The target is the c-di-GMP-binding flagellar brake protein YcgR from Marinobacter.

Target sequence: MQVNAGIQITDSSGETFTGTCIDLSATGMQLLVDRPMEVGATLSTRMDSADAQVAALETECEVMRCQQQDDGYLLGVNITRLAQ

Starting nanobody, numbered sequentially along the chain: QVQLVESGGGLVQAGGSLRLSCAASESIFSTYAMGWFRQAPGPEREFVATISLNGILAYYRNSVKGRFTISRDNAKNTVYLQMNNMKPEDTAVYYCAAGEDFEFTKTEEVDYWGQGTQVTVSS

Here is the predicted structure of the unmutated complex.
């Protein structure tokens, strides 16, 4: 599903930055970010819903691929669990 | 033919817990994301929670996140809603629902409804 929504990303060091969720499925996401990430790196994400009554989607993910693009880095991530 | 059957409703005191179950036909369960909606007197049915086909992604209504947990057991074709720390505002008829995308948070996106089970939270 194509989303094109802002997403908050937290890396394993605890640094938080913003990217764009391009595509979302039950198993993964494509994320456009401003920095490269290592394959195998773990991330926590938070993506707010357009519906104010729906809670933000919070996930834990693993980076499966990282491709340099003209306007940043396209990450393919696998969703490994929901964050409580 | 009944395709979604809820059970587990009843009376619970505020602060208590209750677990709802929804048995689904295999054709629905193997094809659709599952979820729960509820209807209190007055407004339309409101979204409570959904869970993806693979069970990894879930969406929650803000007012229930942290208190309610949706889960699915694919071996039993059953989806559950574990409701903890219940409040009088949770009083409603709870409906099992099935939709094509796991983020089916609107009633018009629901393809199949159960018949509902009453949950009442007393103070």
């Amino acid at each position: 599903m194509q989303v094109n929504a802002g997403i908050q990303i937290t890396d394993s060091s605890g640094e938080t930055f913003t990217g764009t969720c391009i595509d979302l499925s039950a198993t993964g996401m494509q994320l456009l970010v401003d920095r490269p990430m290592e394959v195998g790196a773990t991330l926590s994400t938070r993506m707010d819903s357009a519906d104010a009554q729906v809670a933000a989607l919070e996930t834990e993910c693993e980076v499966m691929r990282c491709q340099q693009q003209d306007d940043g880095y396209l990450l393919g991530v696998n969703i490994t669990r929901l964050a409580q | 033919q009944v395709q979604l059957v809820e059970s587990g409703g009843g009376l619970v005191q505020a602060g208590g817990s209750l677990r709802l179950s929804c048995a689904a036909s295999e054709s629905i369960f193997s094809t659709y994301a599952m979820g729960w909606f509820r209807q209190a007197p007055g407004p339309e049915r409101e979204f409570v929670a959904t869970i993806s086909l693979n069970g990894i992604l879930a969406y929650y209504r803000n007012s229930v996140k942290g208190r309610f947990t949706i889960s699915r057991d694919n071996a039993k074709n059953t989806v559950y809603l574990q409701m903890n720390n219940m409040k009088p505002e949770d009083t409603a008829v709870y409906y099992c629902a099935a939709g094509e995308d796991f983020e089916f948070t609107k009633t018009e996106e629901v393809d199949y409804w159960g018949q509902g089970t009453q949950v009442t939270v007393s103070s």

All structures and outcomes here are computed, and none is confirmed by experiment.

Round 1 makes the swap Y59F in the binder's CDR2. Predicted affinity improves over the starting design. Either ring rests on target L57, but with the hydroxyl gone, binder N54 gains packing against target A26 and binder L57 reaches target L24. A less polar ring may settle better on this hydrophobic surface. The variant becomes the template, the best design so far and the basis for further swaps.

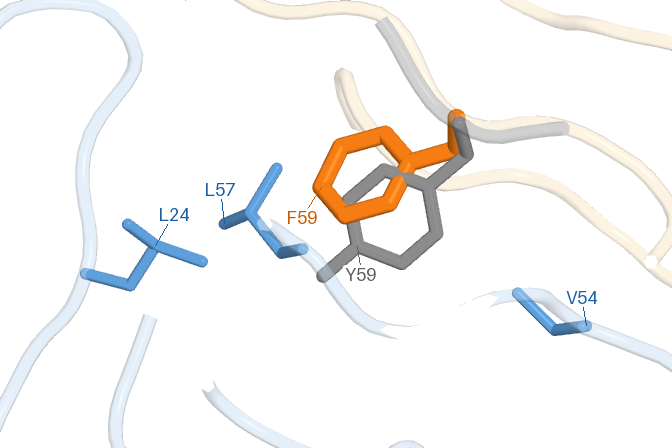
Y59F beside target L24, V54 and L57, with the old side chain gray, the new one orange and target residues blue. Throughout, dashed lines are the polar contacts of just the one model drawn; some don't hold up in repeat predictions, and the text doesn't count them.

Round 2 tries I56V, also in CDR2. In this variant, modelled binding is about as strong as in the template. Valine is a carbon shorter yet still meets target I79, so the extra carbon seems to add little. The template keeps I56.

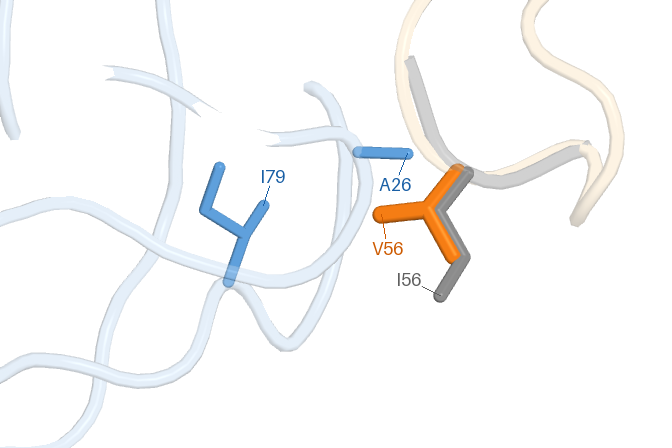
I56V with target A26 and I79.

Round 3 pairs L57V with F59Y. With these swaps, the binder is expected to bind less tightly. Valine keeps target A26, L57 and I79 but loses L24, while tyrosine touches target V54 as well as L57. Shorter reach and the returning hydroxyl may both contribute.

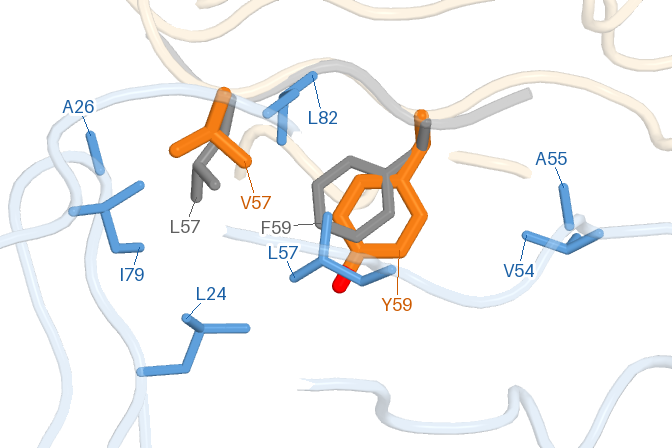
L57V and F59Y among target L24, A26, V54, L57 and I79.

Round 4 combines I56D with F102Y in CDR3. The prediction is that binding deteriorates sharply. In the template, binder I56 lies against target I79, and binder F102 against target M1, L24 and S25. The variant cannot be placed reliably, so its contacts are unknown. Adding a charge and a hydroxyl beside nonpolar side chains is a plausible cause.

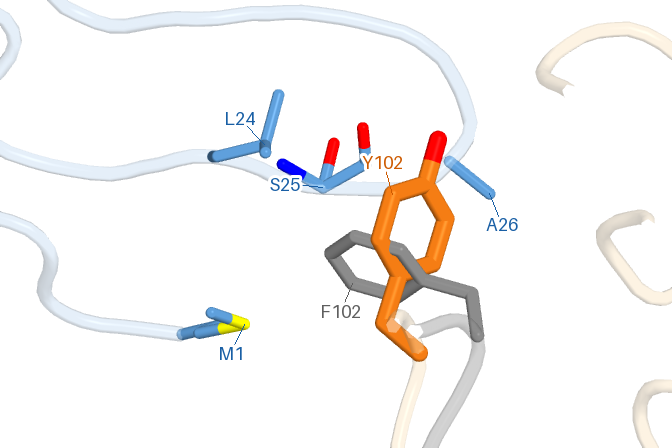
F102Y overlaid on the template's pose, near target M1, L24, S25 and A26.

Round 5 tests N54I in CDR2. Computed affinity falls far below that of the template. The asparagine packs against target A26 and hydrogen-bonds to its backbone, a bond that isoleucine's side chain cannot make. No dependable binding geometry emerges, suggesting that this polar contact helps position the loop.

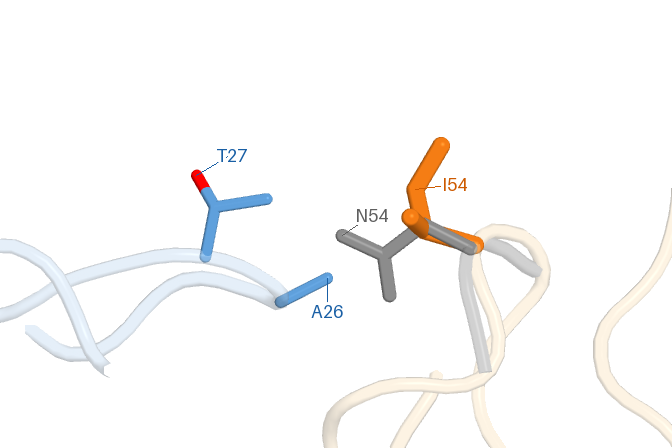
N54I with target A26 and T27.

Round 6 introduces L57Y. In this variant, the modelled association is much weaker than in the template. The binder's leucine sits among target L24, A26, L57 and I79, all nonpolar. With tyrosine the arrangement of the complex is uncertain, perhaps because its hydroxyl would be buried without a partner.

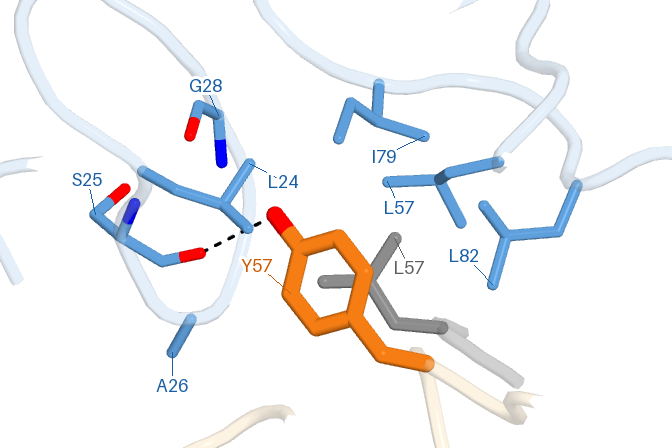
L57Y among target L24, A26, L57, I79 and L82.

Round 7 takes F102Y alone. With it, the binder is expected to hold less tightly. Phenylalanine covers target M1, L24 and S25, whereas tyrosine only grazes target S25 and A26. Binder N54 also loses its hydrogen bond and packing with target A26, so the hydroxyl appears to disturb CDR2 too. The milder loss than in round 4 suggests that I56D adds its own penalty there.

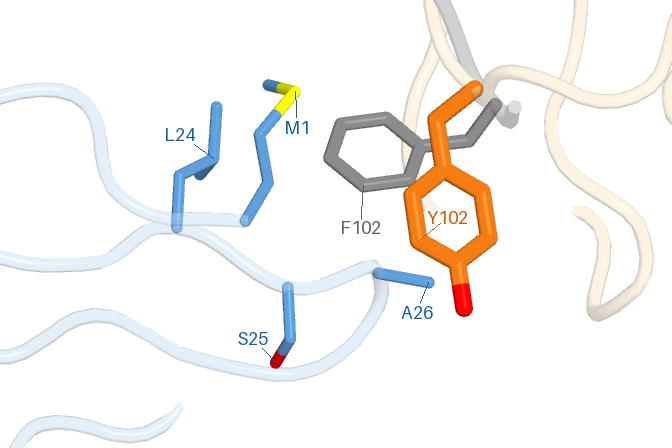
F102Y beside target M1, L24, S25 and A26.

Round 8 makes the swap L57K. The upshot is that predicted binding deteriorates greatly. Lysine brings a charge to the nonpolar patch of target L24, A26, L57 and I79, and the binder finds no well-defined position. The cost of stripping water from that charge is a likely reason.

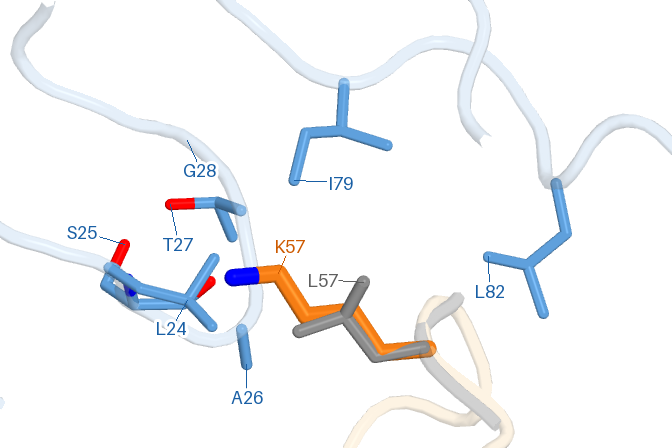
L57K overlaid on the template's pose, near target L24, A26, I79 and L82.

Round 9 joins A58S and F59W in CDR2. Predicted affinity diminishes relative to the template. Serine, like alanine, only brushes target L57 and L82, and tryptophan lies on target L57 as phenylalanine does. These unchanged contacts do not explain the loss.

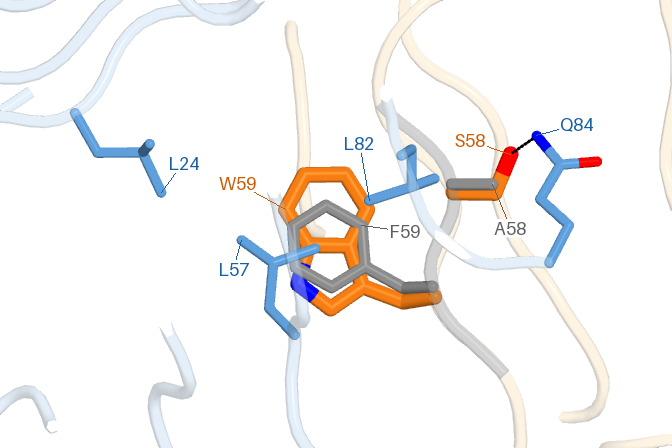
A58S and F59W with target L24, L57, L82 and Q84.

Round 10 combines L57W and F102L. In this variant, modelled binding is stronger than in the template. Tryptophan keeps target L24, L57 and I79, extends to G28, M29, T59 and L82, and hydrogen-bonds to the backbone of target S25. An indole seems suited to this site, offering a broad nonpolar face to the strands and an NH to the adjoining loop. Binder L102 retains the contacts with target M1, L24 and S25, and binder I56 gains target T27. The new contacts center on W57, although neither swap is isolated. Both enter the template.

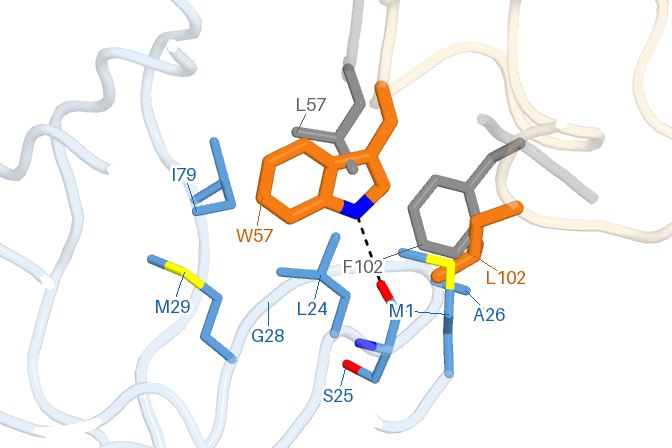
L57W and F102L among target M1, L24, S25, G28, M29 and I79.

Round 11 pairs W57I with E103Q in CDR3. With these swaps, the binder is expected to bind far less tightly. Isoleucine reaches only target A26 and I79 and cannot bond to target S25. Glutamine scarcely meets target M1, where glutamate packs. Binder F59 picks up target V54, but binder I56 loses target T27. The shrunken footprint at binder position 57 is the likelier cause.

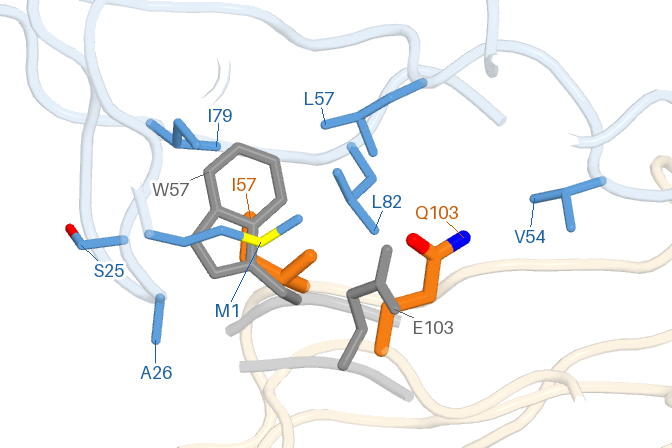
W57I and E103Q with target M1, S25, A26 and I79.

Round 12 tries W57R with F59Y. The prediction is that binding deteriorates steeply. The complex is too uncertain for new contacts to be read. Arginine can donate hydrogen bonds but would put a charge in the indole's hydrophobic site, while tyrosine adds a hydroxyl to the ring lying on target L24 and L57. Either could hurt.

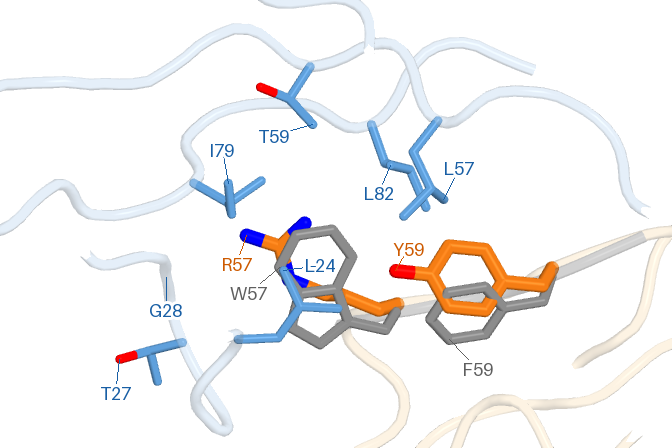
W57R and F59Y overlaid on the template's pose, near target L24, L57, T59 and I79.

Round 13 introduces F59M and E103M. Computed affinity improves over the template. Binder M59 keeps target L57 but gives up target L24, and binder M103 only skims target M1 and L24 in place of glutamate's packing on M1. The contacts therefore do not account for the gain. A flexible chain near binder W57, or removal of a charge beside nonpolar residues, might help. Both swaps are carried forward.

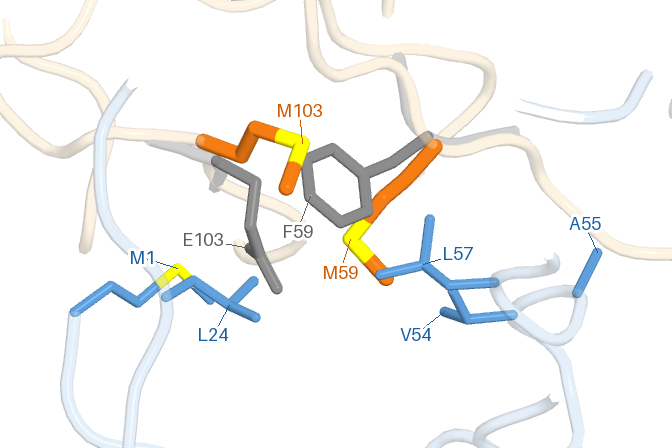
F59M and E103M with target M1, L24, V54 and L57.

Round 14 applies W57L and L102F. In this variant, the modelled association is far weaker than in the template. Binder L57 keeps only target A26, I79 and L82, without the bond to target S25, and binder F102 leaves target M1, L24 and S25 for target L57. Although binder M103 gains target M1, binder N54 loses its hydrogen bond, and binder I56 and M59 lose target T27 and L57, respectively. The pair from round 10 thus appears to seat neighboring residues as well.

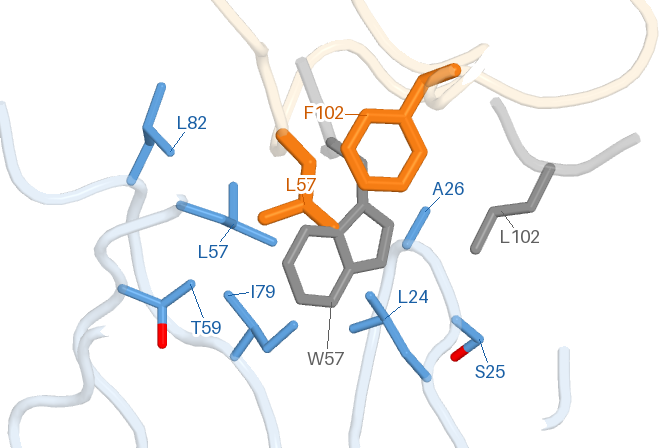
W57L and L102F among target L24, S25, A26, L57, I79 and L82.

Round 15 combines N54L and L102Y. With these, the binder is expected to bind much less tightly. Leucine forfeits the hydrogen bond to the target A26 backbone, making only glancing contact with target A26 and T27, and binder I56 slips off T27. Tyrosine keeps target M1, L24 and S25 and adds A26. The lost bond, the added hydroxyl or both could be responsible.

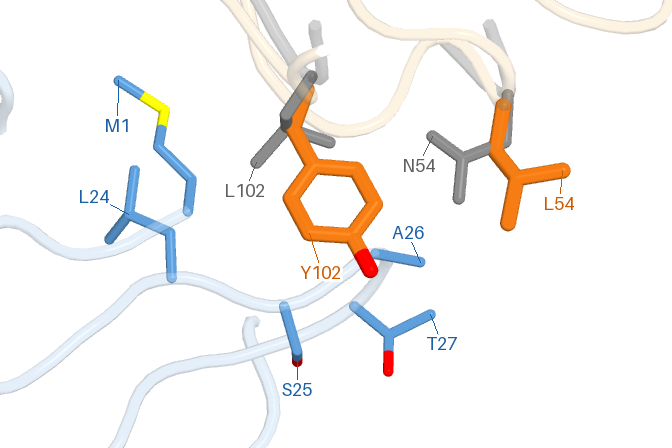
N54L and L102Y with target M1, L24, S25, A26 and T27.

Round 16 pairs L102Y with T105I, both in CDR3. The upshot is a large deterioration in predicted binding. In the template, binder L102 contacts target M1, L24 and S25, and binder T105 rests on target V54. The variant has no trustworthy placement, so contacts cannot show which swap matters.

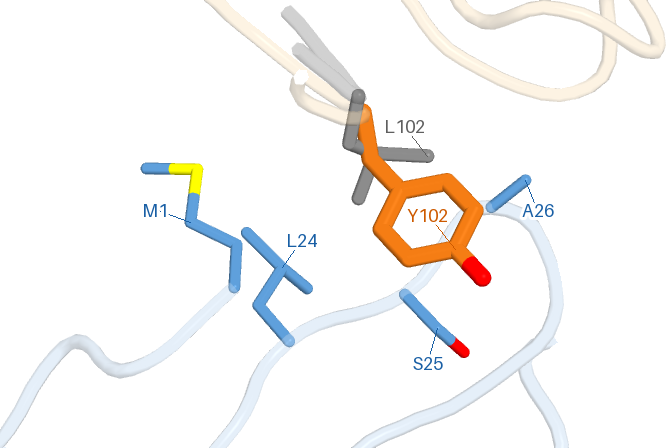
L102Y near target M1, L24, S25 and A26.

Round 17 tests L102Y by itself. Predicted affinity drops far below that of the template. Tyrosine keeps target M1 and S25 but trades target L24 for A26. As in round 7, it appears less suited to this patch than a purely nonpolar side chain. Since this swap alone produces a large loss, rounds 15 and 16 say little about N54L or T105I individually.

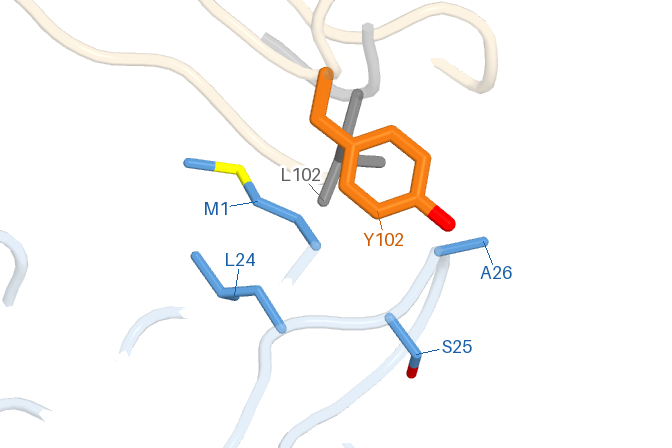
L102Y with target M1, L24, S25 and A26.

Round 18 makes the swaps W57L and A58T. In this variant, computed binding is much weaker than in the template. Leucine touches only target L24 and A26. Threonine now packs against target L82, and binder L102 gains target A26. However, binder I56 and M59 lose target T27 and L57, respectively, and binder K65 loses its hydrogen bond to the target A56 backbone. A larger neighbor apparently cannot stand in for the indole, even with binder L102 retained.

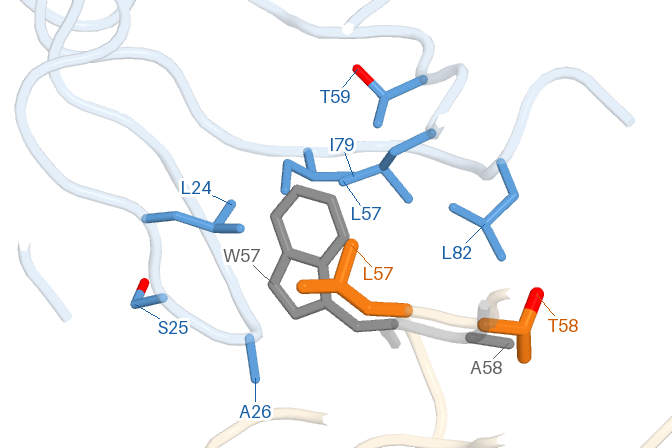
W57L and A58T among target L24, A26, L57, I79 and L82.

Round 19 combines I56W and T105L. With these swaps, the binder is expected to hold far less tightly. Binder W56 keeps target T27 but exchanges target I79 for R81, while binder L105 leaves target V54 and finds no consistent partner. Binder S52 and W57 gain contacts with target A26, the latter a hydrogen bond to its backbone, and binder M103 gains target M1. Yet W57 loses target G28, M29 and T59, suggesting that adjacent bulk shifts the indole, though the two swaps are not separated.

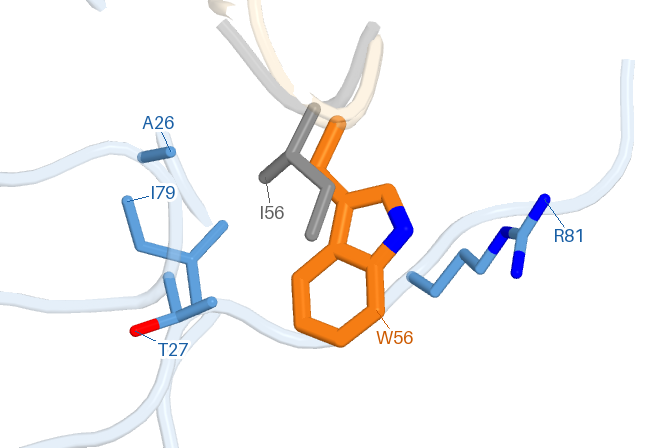
I56W with target A26, T27, I79 and R81.

The best design overall is the template from round 13, which carries L57W, Y59M, F102L and E103M and is predicted to bind far more tightly than the starting nanobody.

Final sequence: QVQLVESGGGLVQAGGSLRLSCAASESIFSTYAMGWFRQAPGPEREFVATISLNGIWAMYRNSVKGRFTISRDNAKNTVYLQMNNMKPEDTAVYYCAAGEDLMFTKTEEVDYWGQGTQVTVSS

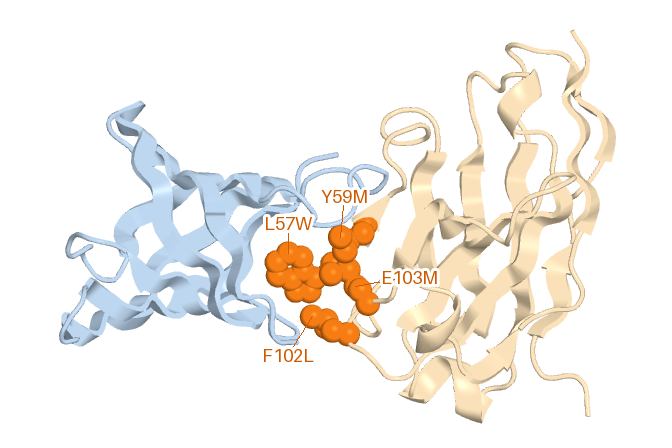
The whole final complex, with the target pale blue, the binder pale orange and side chains that differ from the start as orange spheres.

The predictions favor a binder that covers the target's hydrophobic strand residues while hydrogen-bonding to the backbone of adjoining loops. At the center is tryptophan at binder position 57, which spans target L24, A26, G28, M29, L57, T59, I79 and L82 and bonds to S25. Around it, they favor asparagine at binder 54 for the target A26 backbone, isoleucine or valine at binder 56 against target I79, and nonpolar residues of moderate size at binder 59 and 102, against target L57 and the M1, L24 and S25 patch, respectively. Support for binder W57 with L102, and for M59 with M103, comes from paired swaps.

Binder T105 and framework F47 rest on target V54, while framework Y60, R61, N62 and K65 hydrogen-bond to the target loop from A52 to A56, mostly through its backbone. These framework positions are never varied, so their preferences remain open.

The predictions disfavor isoleucine at binder 54, tyrosine or lysine at 57, and tyrosine at 59 or 102. On the less direct evidence of paired swaps, they also disfavor charge or great bulk at binder 56, and arginine or a smaller aliphatic side chain in place of W57.